Student: What is the target?

Tutor: A bacterial protein containing a DUF374 domain. The binder is a nanobody of 113 residues.

Student: Here are the sequences, each numbered sequentially rather than by an antibody scheme.

Target: MLKKISRKLALYLLPFIGSVLIKILYKTNKKVFHAPQELSDENFIMACWHGELLMIPYAYLKYRKTPHVKLIISDHFDGTLIAKTLSYFGFGTIRGSSRRNAARALLQAIKALKEGCDLGITPDGPKGPRHEVADGIIVMAQKADVKITLVEIKPSSFWQLNSWDKFVIPKPFGTITYYISDLIDIGGLELEEARTLIKEGLLKHEQ

Starting nanobody: QVQLQESGGGLVQAGGSLRLSCAASGNIRPLYRMGWYRQAPGKEREFVAAINRRGLTAYADSVKGRFTISRDNAKNTVYLQMNSLKPEDTAVYYCASSHRRYWGQGTQVTVSS

Modelled complex:
Amino acid sequence: MLKKISRKLALYLLPFIGSVLIKILYKTNKKVFHAPQELSDENFIMACWHGELLMIPYAYLKYRKTPHVKLIISDHFDGTLIAKTLSYFGFGTIRGSSRRNAARALLQAIKALKEGCDLGITPDGPKGPRHEVADGIIVMAQKADVKITLVEIKPSSFWQLNSWDKFVIPKPFGTITYYISDLIDIGGLELEEARTLIKEGLLKHEQ
Amino acid sequence: QVQLQESGGGLVQAGGSLRLSCAASGNIRPLYRMGWYRQAPGKEREFVAAINRRGLTAYADSVKGRFTISRDNAKNTVYLQMNSLKPEDTAVYYCASSHRRYWGQGTQVTVSS
């Protein structure tokens, strides 16, 4: 009962607090972008590692002032917190990255991409292993005929959680460096070639 | 930089057909995905259909099987063939680029019962 009540309270309070925290951390850090200058009219998949997800809204909003994007988020309680937090930035969600719902989530993602929506995904999420690229992003890009942009977010100082994804929280009053790739077309690539390209691209600036 | 102009709307009886056209001008070679949206009075704008450069299509469930989107890249024009029209299809139809950056002015479609 106490754990159930605590979860309900967390669902209403933590997403709002989280959204405010994200805004404060962004505002208090200097930003450096190594990124393409132009906004593309082409819809895309934006990928980053699960451990770097906290500051992803500002990578997307650099290119899209009016968000038209869905993020694939797990069915679990933690995923619900993330989804509610990101809704304050205008992000929609696709839920069901559990085994039972993985196929449904994949089909919903392909449909959204074909309809012209952008898609956000963490290739190593929701359960890892950390820095391993699951097949889903490759299948989505190829089936929907959309390109991928790869995002790395590197704060100069940060707290790092002792979690499977080594989740990073930037400290205030530092510098956050964004690395955003050009759009990458994987339409003709073999599965392992595409996996390697995505993994290497997302680790390009890893220390 | 991209201008979109719809045409082909009008009044039609239920069960009838209309063909909408969307002519694009300006810097149109980067137009990868084009789509149709509609807005009925008092309702939010909703997705109808989309087509990419290679002809890959998507449809809203409410129009699937009745509407067909196509494109003619030589004429820089996207078409929406609307068959078996219902009064519920009454709306202003808008052509839009991928990610809804560029919109046309809209064309009225009215389906009488």

Where is the site?

Tutor: It spans the target's loop residues Asp41 to Asn43, Arg64, His68 and Asp145, helical Lys114, Glu115 and Ala144, and Asp118 on a strand. Every structure and outcome here is computed, not measured in a laboratory. We compare each mutant with the template, meaning the best design so far. Mutations are always in the nanobody.

Student: What does Arg33Glu/Ser98Tyr do?

Tutor: Computed binding goes down sharply. In the template, CDR1's Arg33 hydrogen bonds to the target's Asn43 and the backbone of Lys114 and Ala144, while CDR3's Ser98 bonds to the backbone of Asp41 and Asn43. The mutant has no reliable pose. Reversed charge or added bulk could be responsible.

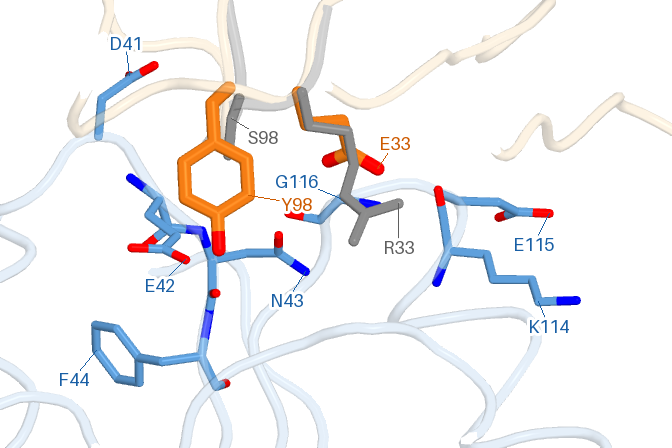
Arg33Glu/Ser98Tyr laid onto the template's pose near Asp41, Asn43 and Lys114, with old side chains gray, new ones orange and target residues blue. Here and below, any dashes link polar atoms that lie close in one sampled model; the text follows the consensus of the predictions, so the two can differ.

Student: And Ser98Arg/His99Gln?

Tutor: That brings a large drop in computed binding. The template's His99, in CDR3, rests against the target's Asn43, Arg64, His68 and Asp118, hydrogen bonding to Arg64 and Asp118. The mutant cannot be placed confidently, so we cannot separate losing that ring from enlarging position 98.

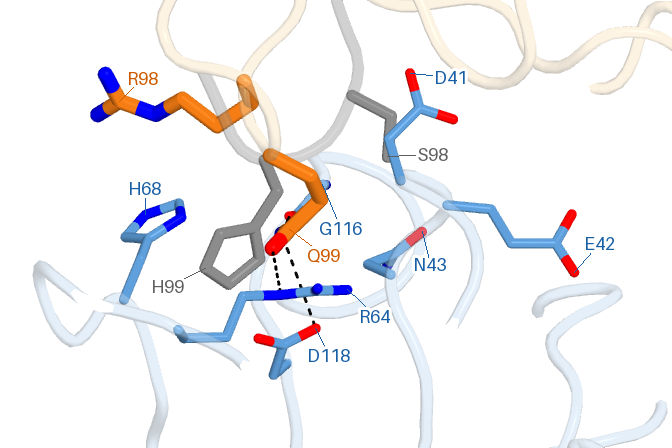
Ser98Arg/His99Gln with the target's Asp41, Asn43, Arg64, His68 and Asp118.

Student: How about Ser97Asn/Ser98Glu?

Tutor: Computed binding falls a long way, and the pose is uncertain. Both original serines hydrogen bond to the target's Asp41, Ser98 through its backbone. Longer side chains may not fit, and glutamate could be repelled by Asp41 and Glu42.

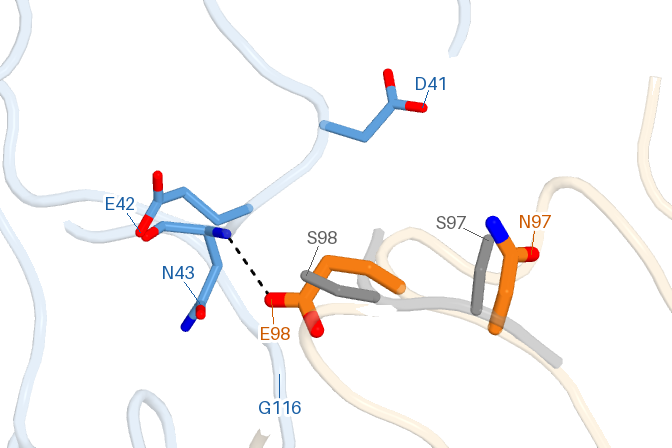
Ser97Asn/Ser98Glu beside the target's Asp41, Glu42 and Asn43.

Student: What happens with Pro30Ser/Arg100Leu?

Tutor: Computed binding goes up, and this becomes the template. In CDR1, Pro30 has no persistent contact, whereas serine grazes the target's Asp41. In CDR3, leucine lies against the target's His68 just as arginine does, so that contact seems to need no charge. Serine may also relax its loop, but neither mutation can take sole credit.

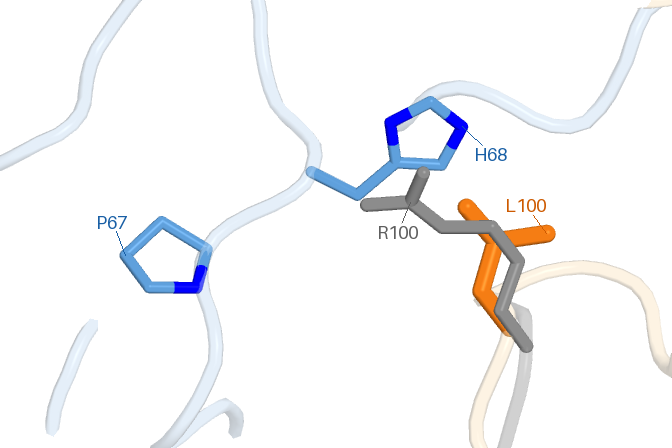
Arg100Leu next to the target's Pro67 and His68.

Student: What about Asn52Arg?

Tutor: It sends computed binding steeply down. Asn52, in CDR2, hydrogen bonds to the target's Asp145, and with arginine no dependable pose emerges. Although the charge complements aspartate, the side chain is probably too long for this spot.

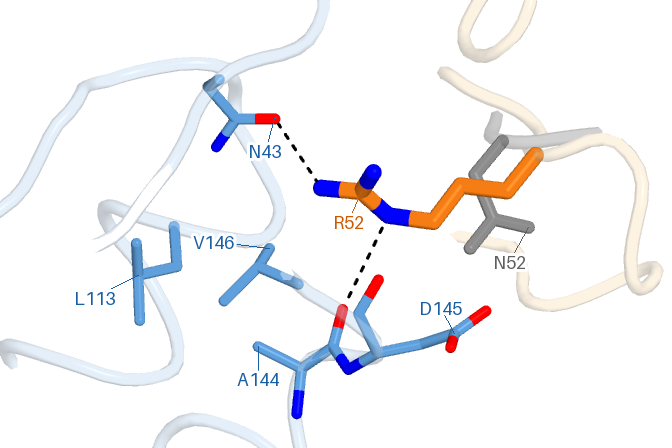
Asn52Arg near the target's Ala144, Asp145 and Val146.

Student: And Arg33Leu?

Tutor: Computed binding goes up, so we carry it forward. Arginine's hydrogen bonds disappear, and leucine only brushes the target's Asn43, Lys114, Glu115 and Gly116. The nanobody's Ala50 loses touch with Glu115, but Ser98 settles against Asp41 and His99 gains a hydrogen bond to the His68 backbone. Perhaps removing a long, positive side chain beside Lys114 lets CDR3 seat better.

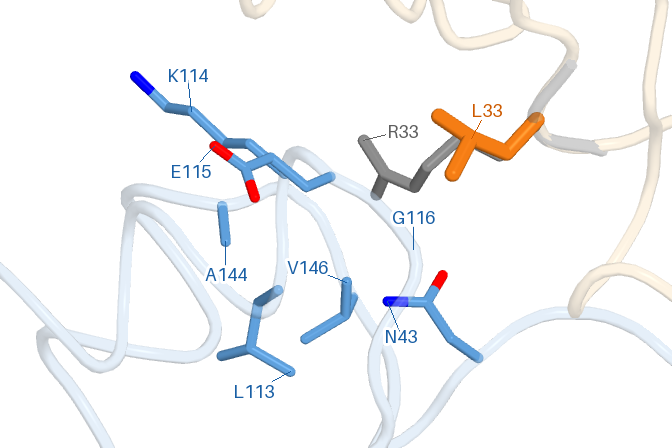
Arg33Leu among the target's Asn43, Lys114, Glu115 and Gly116.

Student: How does Ala58Tyr/His99Asn fare?

Tutor: Computed binding goes down heavily. In CDR2, tyrosine keeps alanine's contacts with the target's Lys114 and Glu115 and reaches Lys111. Asn99 hydrogen bonds to Arg64, Asp118 and the Gly116 backbone but leaves His68. Despite some new contacts elsewhere, the nanobody's Leu56 comes off Lys114 and Ala144, and its Arg53 nears the like-charged Lys147. That suggests CDR2 is displaced.

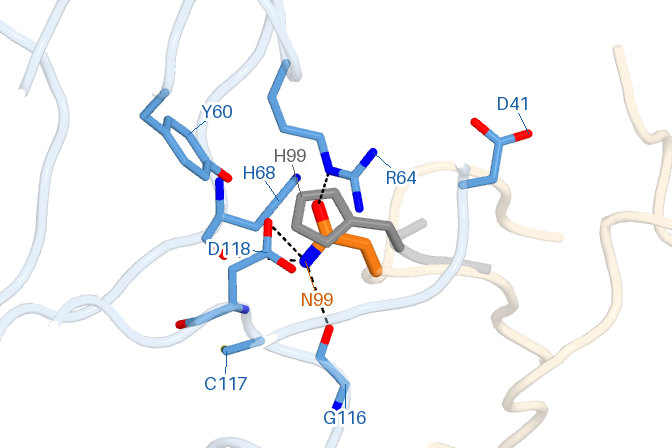
His99Asn with the target's Arg64, His68, Gly116 and Asp118.

Student: What of Arg29Ser/Arg54Ser?

Tutor: Computed binding drops markedly. Position 29, in CDR1, has no lasting contact either way. In CDR2, Arg54's salt bridge to the target's Asp145 becomes a serine hydrogen bond, while CDR3 loses contacts with Asp41 and His68. The missing salt bridge is a plausible cause, though two positive charges go at once.

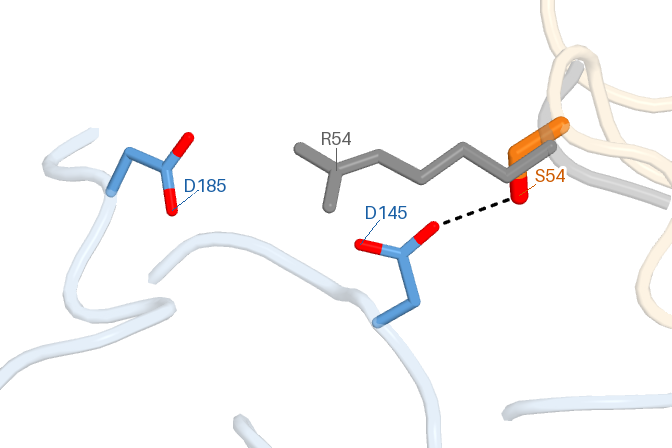
Arg54Ser with the target's Asp145 and Asp185.

Student: What does Asn52Arg do now that the template has Leu33?

Tutor: Computed binding again goes far down. Asparagine's hydrogen bond to the target's Asp145 gives way to an unreliable pose. Shortening residue 33 apparently does not make room for arginine here.

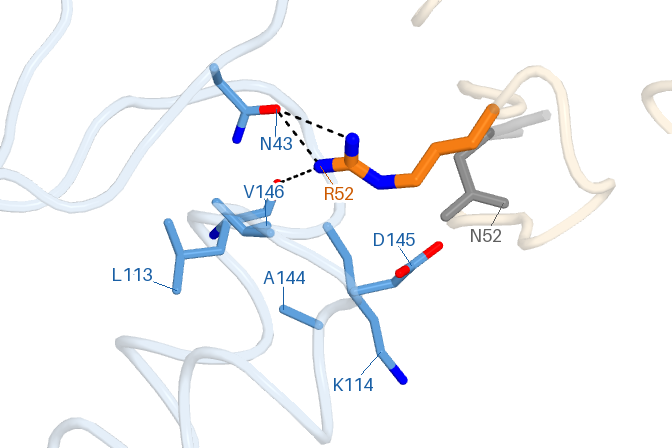
Asn52Arg near the target's Leu113, Lys114, Ala144 and Asp145.

Student: And His99Asn alone?

Tutor: Computed binding is essentially unchanged, and the template keeps histidine. Asparagine retains only a contact with the target's Arg64, giving up Asn43, His68 and Asp118, so the contacts do not explain this tolerance. It does suggest that the drop with Ala58Tyr/His99Asn comes from the tyrosine or the combination.

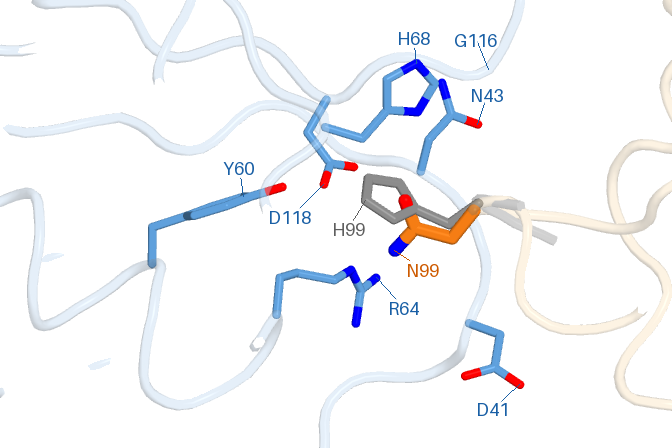
His99Asn near the target's Asn43, Arg64, His68 and Asp118.

Student: What comes of Ser98Gly?

Tutor: Up goes computed binding, and glycine joins the template. It makes less contact with the target's Asp41 than serine does, but the nanobody's Ser30 now hydrogen bonds to Asp41, and its Tyr32 to Asp145. Removing the side chain may give CDR1 room to approach, which fits the poor showing of mutants with larger residues at 98.

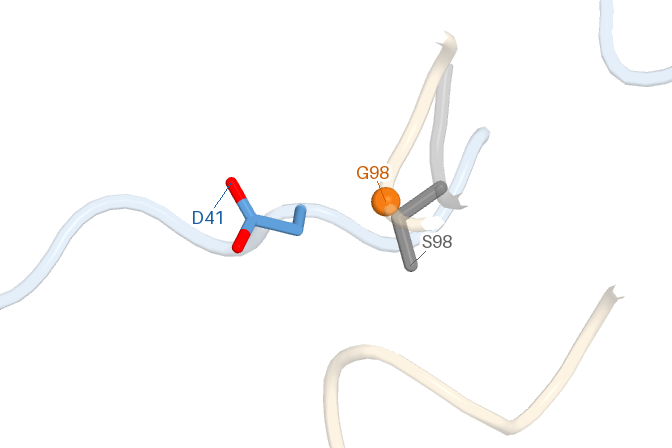
Ser98Gly beside the target's Asp41.

Student: How about Leu56Ile/Tyr102Met?

Tutor: Computed binding goes down substantially. In CDR2, Leu56 lies against the target's Lys114 and Ala144, whereas isoleucine trades Ala144 for Asp145. CDR3's position 102 only skims Asp41 with either residue. The nanobody's Arg54 gains a salt bridge to Asp185, but Arg53 approaches the positive Lys147, and hydrogen bonds from Ser30, Tyr32 and His99 are lost.

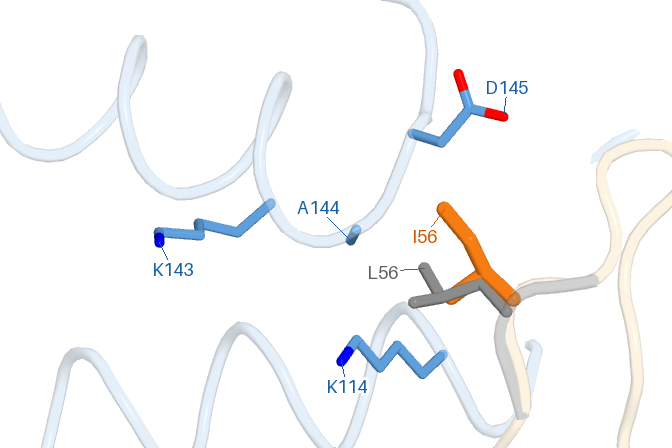
Leu56Ile with the target's Lys114, Ala144 and Asp145.

Student: And Leu31Ile/Leu56Ile?

Tutor: Computed binding goes down, though less steeply. Neither residue at 31, in CDR1, holds a contact with the target. Ile56 again swaps Ala144 for Asp145 and Arg54 reaches Asp185, while Ser30 and the His99 backbone lose their hydrogen bonds to Asp41. Isoleucine branches closer to the backbone and may shift the nanobody, although neither mutant isolates that effect.

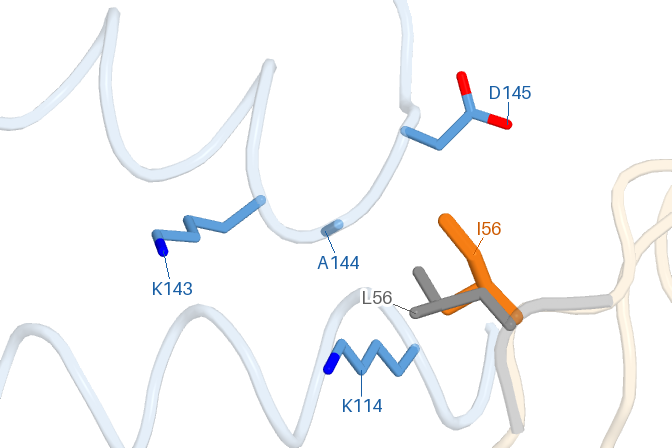
Leu56Ile near the target's Lys114, Lys143, Ala144 and Asp145.

Student: What does Ser30Tyr give?

Tutor: A large fall in computed binding. Tyrosine still touches the target's Asp41 but lacks serine's hydrogen bond. Both have a hydroxyl, yet tyrosine's probably sits too far out to serve the same partner.

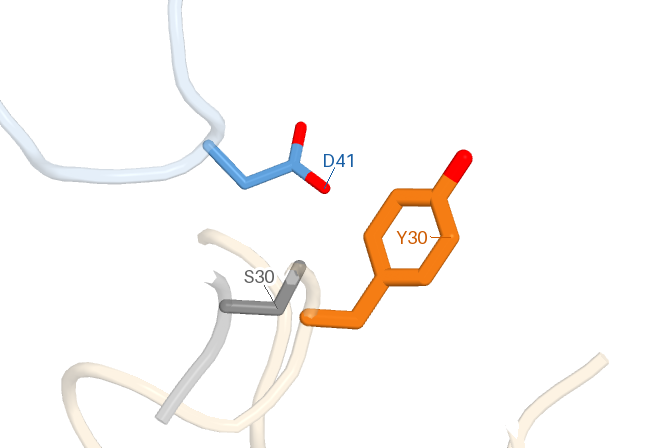
Ser30Tyr beside the target's Asp41.

Student: What about Leu33Met/Asn52Tyr?

Tutor: Computed binding goes down a great deal, with no trustworthy pose. The template's Leu33 lightly touches the target's Asn43 and Leu113 through Gly116, and Asn52 bonds to Asp145. Given the arginine results, bulk at 52 is the natural suspect, but methionine may contribute.

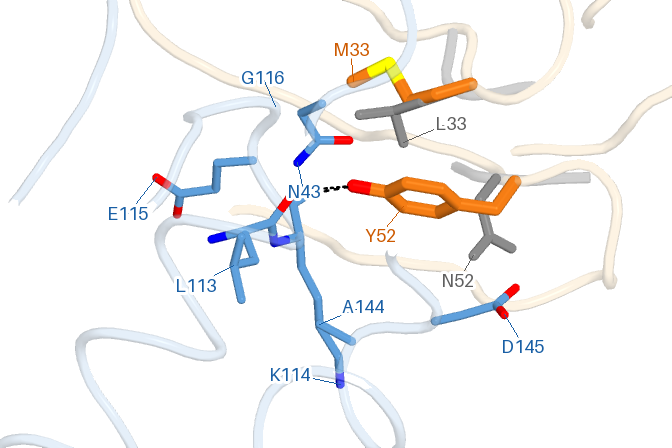
Leu33Met/Asn52Tyr near the target's Asn43, Lys114 and Asp145.

Student: And Tyr32Val/Gly98Thr?

Tutor: Here computed binding drops sharply. Valine keeps tyrosine's contact with the target's Glu42 but cannot hydrogen bond to Asp145. Threonine presses against Asp41 and Glu42, and the nanobody's Arg101 also meets Asp41, while Ser30 and the His99 backbone lose their bonds to it. Both the missing hydroxyl and crowding at 98 could matter.

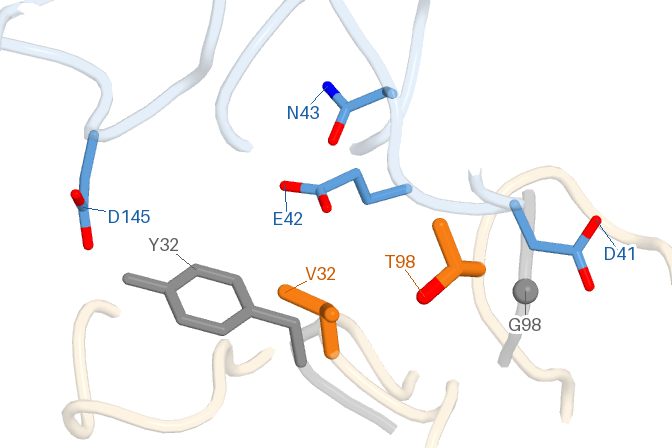
Tyr32Val/Gly98Thr with the target's Asp41, Glu42 and Asp145.

Student: Which design is best overall?

Tutor: The one carrying Pro30Ser/Arg33Leu/Ser98Gly/Arg100Leu. Its computed binding is far above the start's, and its interface is confidently predicted.

Final nanobody: QVQLQESGGGLVQAGGSLRLSCAASGNIRSLYLMGWYRQAPGKEREFVAAINRRGLTAYADSVKGRFTISRDNAKNTVYLQMNSLKPEDTAVYYCASGHLRYWGQGTQVTVSS

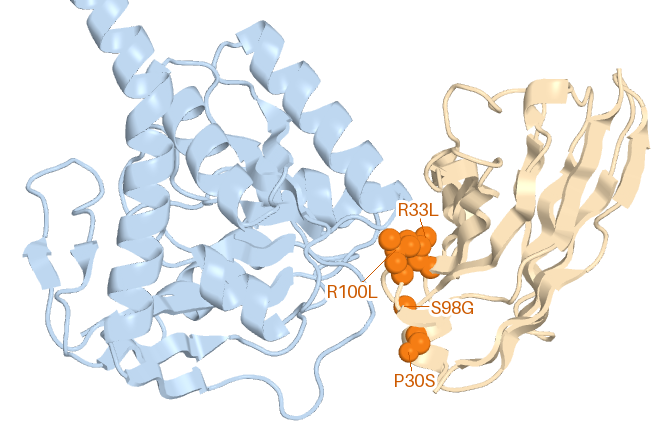
The whole final complex, with the target pale blue, the nanobody pale orange and side chains that differ from the start as orange spheres.

Student: So what does this target want from a binder?

Tutor: The predictions favor well-placed polar partners for two target aspartates. Asp41 takes hydrogen bonds from the nanobody's Ser30 and His99 backbone, plus a salt bridge from Arg101. Asp145 takes hydrogen bonds from Tyr32 and Asn52, plus a salt bridge from Arg54.

Around these, they favor leaving room, with glycine at 98 and leucine rather than arginine at 33. Leu56 and a small Ala58 rest against the target's Lys114, Phe47 against Glu115, and Leu100 against His68. His99 bridges Arg64, His68 and Asp118, although asparagine does about as well.

They disfavor arginine at 52 and tyrosine at 30 most clearly. Paired mutations also caution against bulk at 58 or 98, isoleucine at 56, and giving up Tyr32 or Arg54. Judge a mutation by the whole interface, since here a residue that touches less can raise predicted binding, apparently by letting its neighbors fit.